Changes to a minibinder against 3-mercaptopropionate dioxygenase

A loop phenylalanine, following a glutamate and a histidine, marked the site on 3-mercaptopropionate dioxygenase where an 87-residue minibinder was modelled. All structures and outcomes here came from a structural model and are plausible predictions, untested by experiment.

Target sequence: MSTPALAAASAAVSAAASSAAPATQSIAPLRDFVTALSRLLDQQPTEAEILSRAGALLGALVARDDWLPAEYAQPHPEHFQQFLLHADSGERFSIVSFVWGPGQRTPIHDHTTWGLIGMLRGAEYSQPFKLDAQGKPQPDGPAIRLEPGAVEHVSPRVGDIHRVHNAFDDRTSISIHVYGGNIGGIHRSVYTEDGERKPFVSGYSNTHLPNLWDRSKDTPAS

Starting binder: GAEEFFDRMYELFKNEDYDALDEMSFDDLDDIDDLDEIEAEFGKFQHSSIAYFFSKNGGELTEEVDEALDRMEELTERFDAYLERRQ

The binder's fourth helix lay against target residues E78 to F80 and the loop from V201 to T207. From the first helix, Y10 and K14 reached target E78, while D66 and D70 in the fifth formed salt bridges with target K198. Each step altered the current lead, the best binder up to that point.

Step 1, A51L + S55E, scored below the starting design. In the fourth helix, L51 kept alanine's contacts with target H79 and F80, and E55 reached further than serine to hydrogen-bond with the backbone of target R105. Binder H47 lost its hold on F80, however, suggesting that the added bulk displaced the helix.

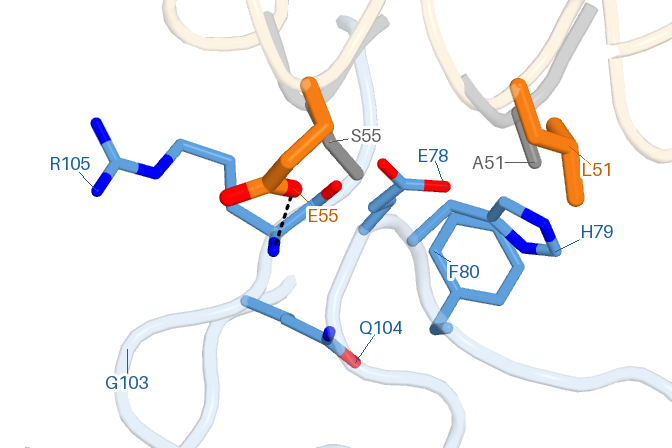
A51L + S55E near target E78, H79, F80 and R105, with old side chains gray, new ones orange and target residues blue. The close-ups each come from a single predicted structure, whose polar contacts are dashed; the text goes by what most predictions agree on, which may be fewer bonds.

Step 2, H47N + S55T, was a predicted gain and became the current lead. Asparagine gave up histidine's contacts with target F80 and Q82, but kept the hydrogen bonds to S202 and S205 and added others to the G203 and S205 backbone. A small amide suits such exposed backbone. T55 settled against target E78, H79 and Q104, where serine had made little contact. Either change could have been responsible.

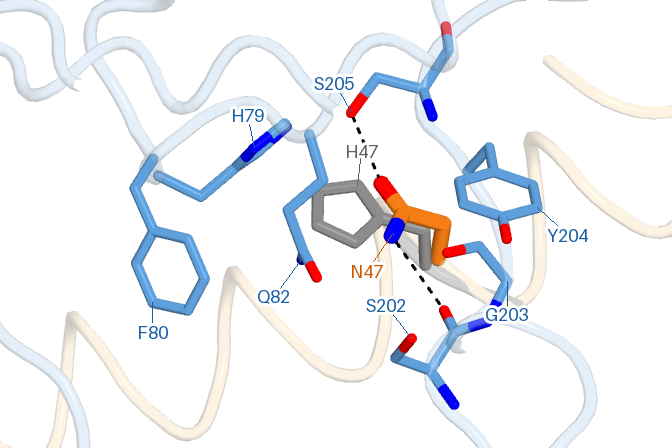
H47N with target F80, Q82 and S202 to S205.

Step 3, K44D + T55A, was predicted to weaken binding greatly. In the fourth helix, D44 kept lysine's contact with target T207 and added S205, but reversed the charge. A55 retained only target H79, and binder A51 and F54 both left target F80. Thinner packing on this loop may explain the loss.

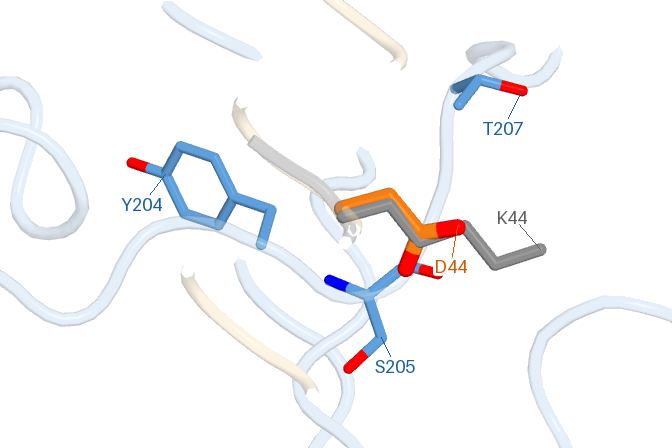
K44D beside target Y204, S205 and T207.

Step 4, G43M + T55Q, scored about level with the current lead and was not kept. Methionine rested on target G203 and Y204, where glycine had only grazed Y204. Glutamine preserved threonine's contacts and added a hydrogen bond to the backbone of target R105. The extra contacts brought no evident benefit.

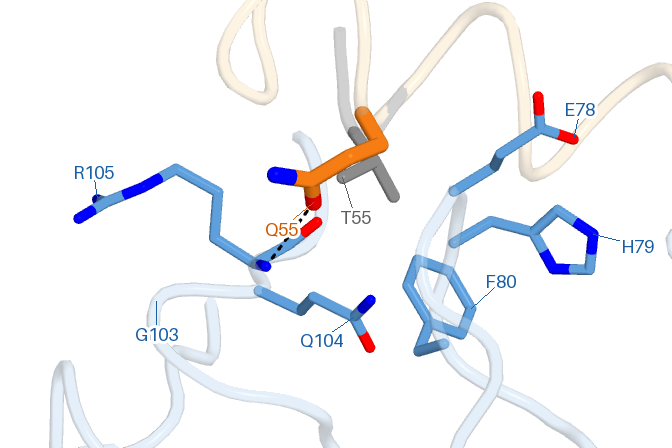
T55Q among target E78, H79, Q104 and R105.

With step 5, K14A + I50V, predicted binding was essentially unchanged, and the current lead stayed. Alanine removed the salt bridge to target E78, while valine, like isoleucine, only brushed target V201. That salt bridge seemed dispensable, as exposed ones often are.

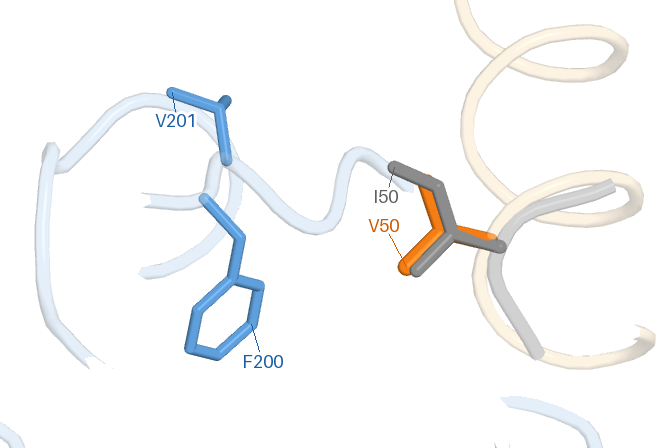
I50V near target F200 and V201.

Step 6, I50T + A51R, brought a large predicted loss. T50 had no lasting target contact. Arginine added a hydrogen bond to target Q82 but put its positive charge near target R188. Binder N47 lost its backbone bond to target S205, and F54 left target F80, so crowding and repulsion were plausible causes.

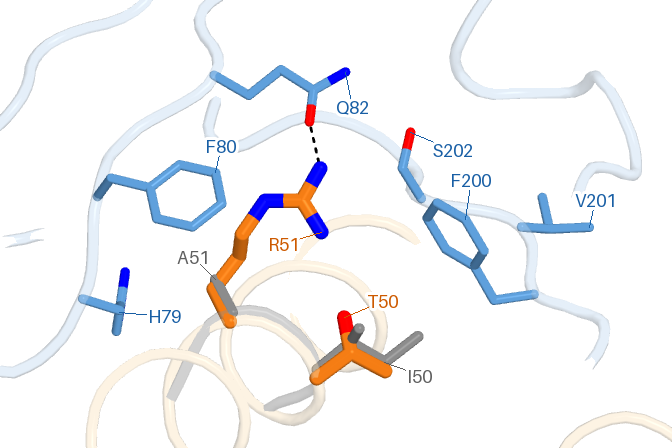
I50T + A51R with target H79, F80, Q82 and V201.

Step 7, K14Q + A51I, was far inferior by the score. Glutamine replaced the salt bridge to target E78 with a hydrogen bond. I51 still touched target H79 and F80, but binder N47, F54 and T55 each lost packing. Since removing K14 had been tolerated earlier, the branched isoleucine was the likelier cause.

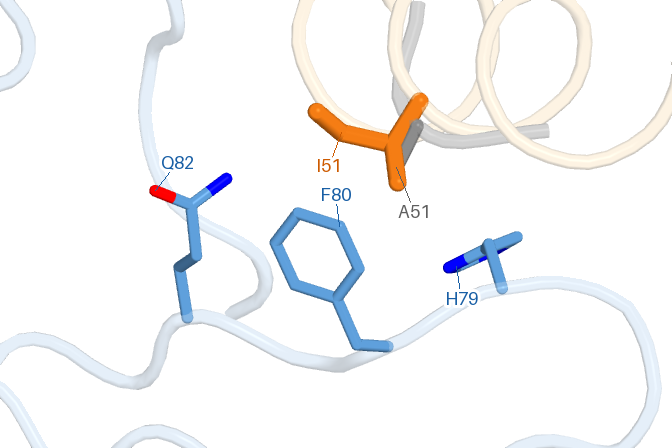
A51I beside target H79, F80 and Q82.

Step 8, F54Y + D70E, was predicted to destabilize the complex severely. In the fourth helix, F54 had covered a nonpolar target patch of F80, P107, V190 and F200. Tyrosine held only F80 and P107, perhaps because its hydroxyl fitted poorly there. E70 also lost the salt bridge to target K198, so neither change could be blamed alone.

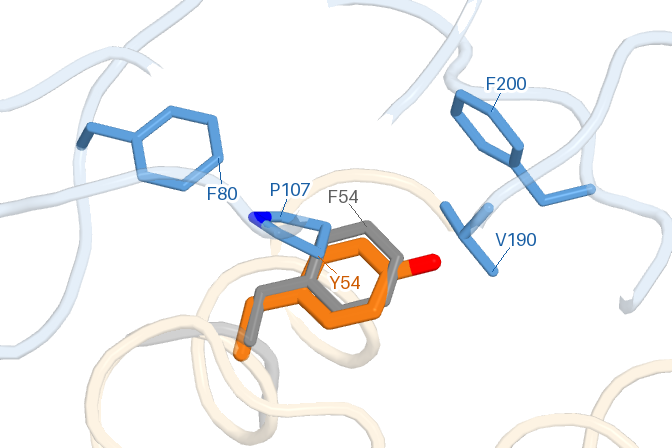
F54Y among target F80, P107, V190 and F200.

Step 9, G43D + N47E, scored far below the current lead. The binder could not be placed reliably, leaving no new contacts to interpret. Possibly the target loop around Y204 disfavored added negative charge, and glutamate, unlike asparagine, could not donate hydrogen bonds to its backbone.

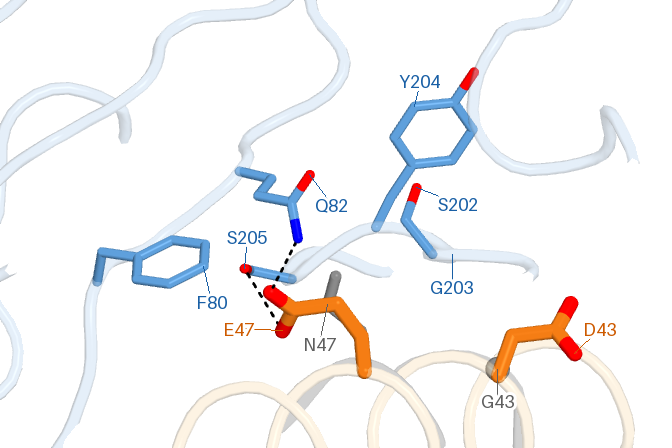
G43D + N47E with target F80, Q82 and S202 to S205.

A large predicted loss followed K44W + F54L in step 10. Tryptophan touched target S205 instead of T207. Leucine kept target P107, V190 and F200 but missed F80. This hinted that the phenylalanine ring was needed to span the patch, although losing K44 may also have mattered.

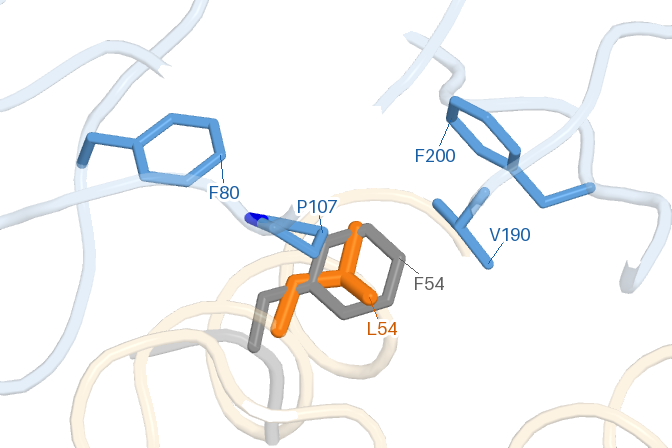
F54L among target F80, P107, V190 and F200.

Step 11, E41Y + S48E, was predicted to strengthen binding and became the current lead. Both larger side chains turned glancing contacts from the fourth helix into packing, Y41 against target T207 and E48 against target H79. Binder K44 gained a hydrogen bond to the backbone of target S205, while Y10 lost its bond to target E78. Fuller coverage of both loops probably helped, though the changes were not tested separately.

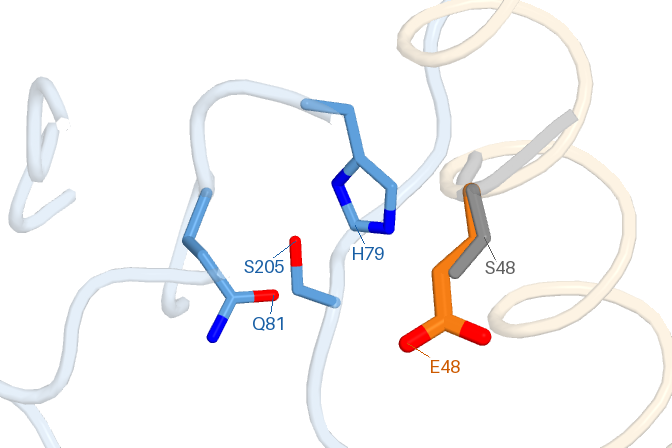
S48E near target H79, Q81 and S205.

Step 12, I50A + L61M, made little difference to the score and was set aside. Position 50 stayed marginal. In a binder loop, methionine kept leucine's contacts with target V190 and T192 and traded Y191 for P107 and K198, while binder F54 lost V190. These exchanges may have cancelled out.

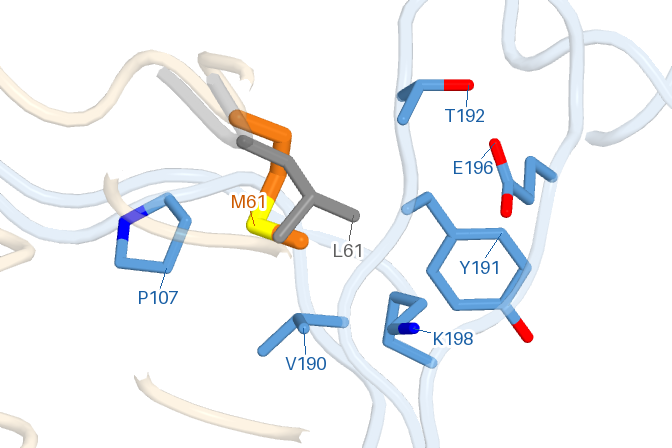
L61M with target P107, V190, Y191, T192 and K198.

Step 13, I50A + D66S, scored on a par with the current lead, which was retained. A50 made no stable contact. In the fifth helix, serine replaced aspartate's salt bridge to target K198 with a hydrogen bond, apparently an adequate substitute.

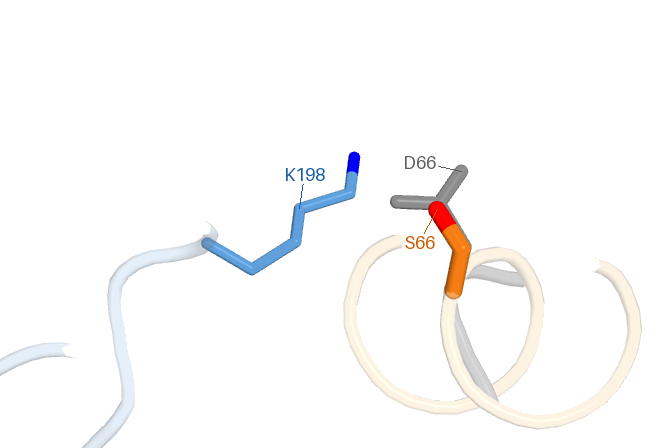
D66S beside target K198.

Step 14, A51S + T55S, was inferior by the score. S51 hydrogen-bonded to target Q82 but lost alanine's contact with F80. Lacking threonine's methyl group, S55 kept target H79 but not E78 or Q104. The new polar bond seemingly did not repay the lost packing.

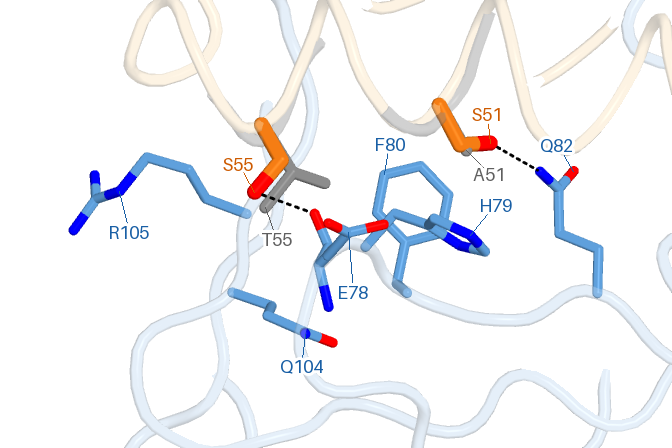
A51S + T55S with target E78, H79, F80, Q82 and Q104.

Step 15, D28E + D66S, left predicted binding about the same and was not adopted. Neither acid at position 28, in the third helix, engaged the target steadily. S66 again hydrogen-bonded to target K198, supporting the idea that its charge was optional.

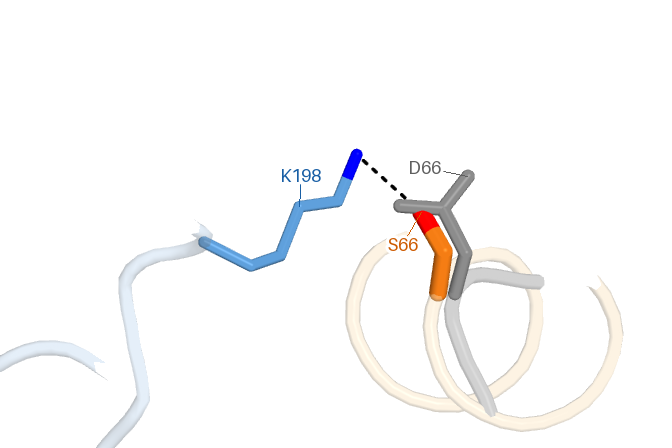
D66S with target K198.

The best design overall came from step 11 and carried E41Y + H47N + S48E + S55T. It scored above the start, and its interface was predicted with confidence.

Final binder: GAEEFFDRMYELFKNEDYDALDEMSFDDLDDIDDLDEIEAYFGKFQNESIAYFFTKNGGELTEEVDEALDRMEELTERFDAYLERRQ

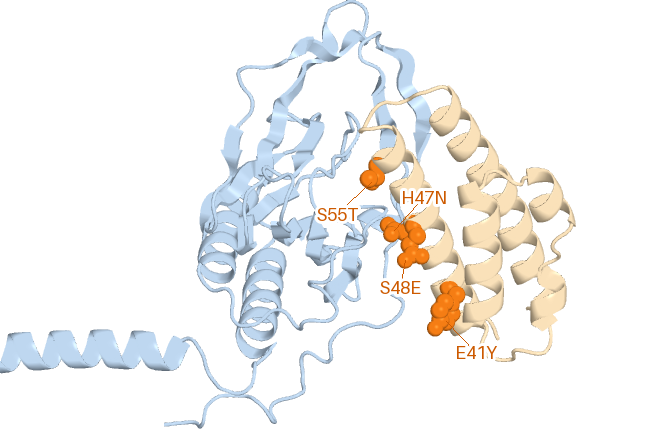
The final complex, with the target pale blue, the binder pale orange and side chains that differ from the start as orange spheres.

The predictions favored an interface carried by the binder's fourth helix. It worked best with asparagine at 47 to bond with the target's S202 to S205 backbone, a small nonpolar alanine at 51 against target H79 and F80, and phenylalanine at 54 across target F80, P107, V190 and F200. Position 55 suited threonine or glutamine, both long enough to reach target E78 and Q104. Binder Y41 and E48 were favored as a pair, and lysine appeared worth keeping at 44. Positions 14, 28, 50, 61 and 66 tolerated some substitution.

Because changes came in pairs, these single-position preferences remained inferences. On the binder, the predictions argued against bulk or polarity at 51, tyrosine or leucine at 54, shorter side chains at 55, and acids at 43, 44 and 47.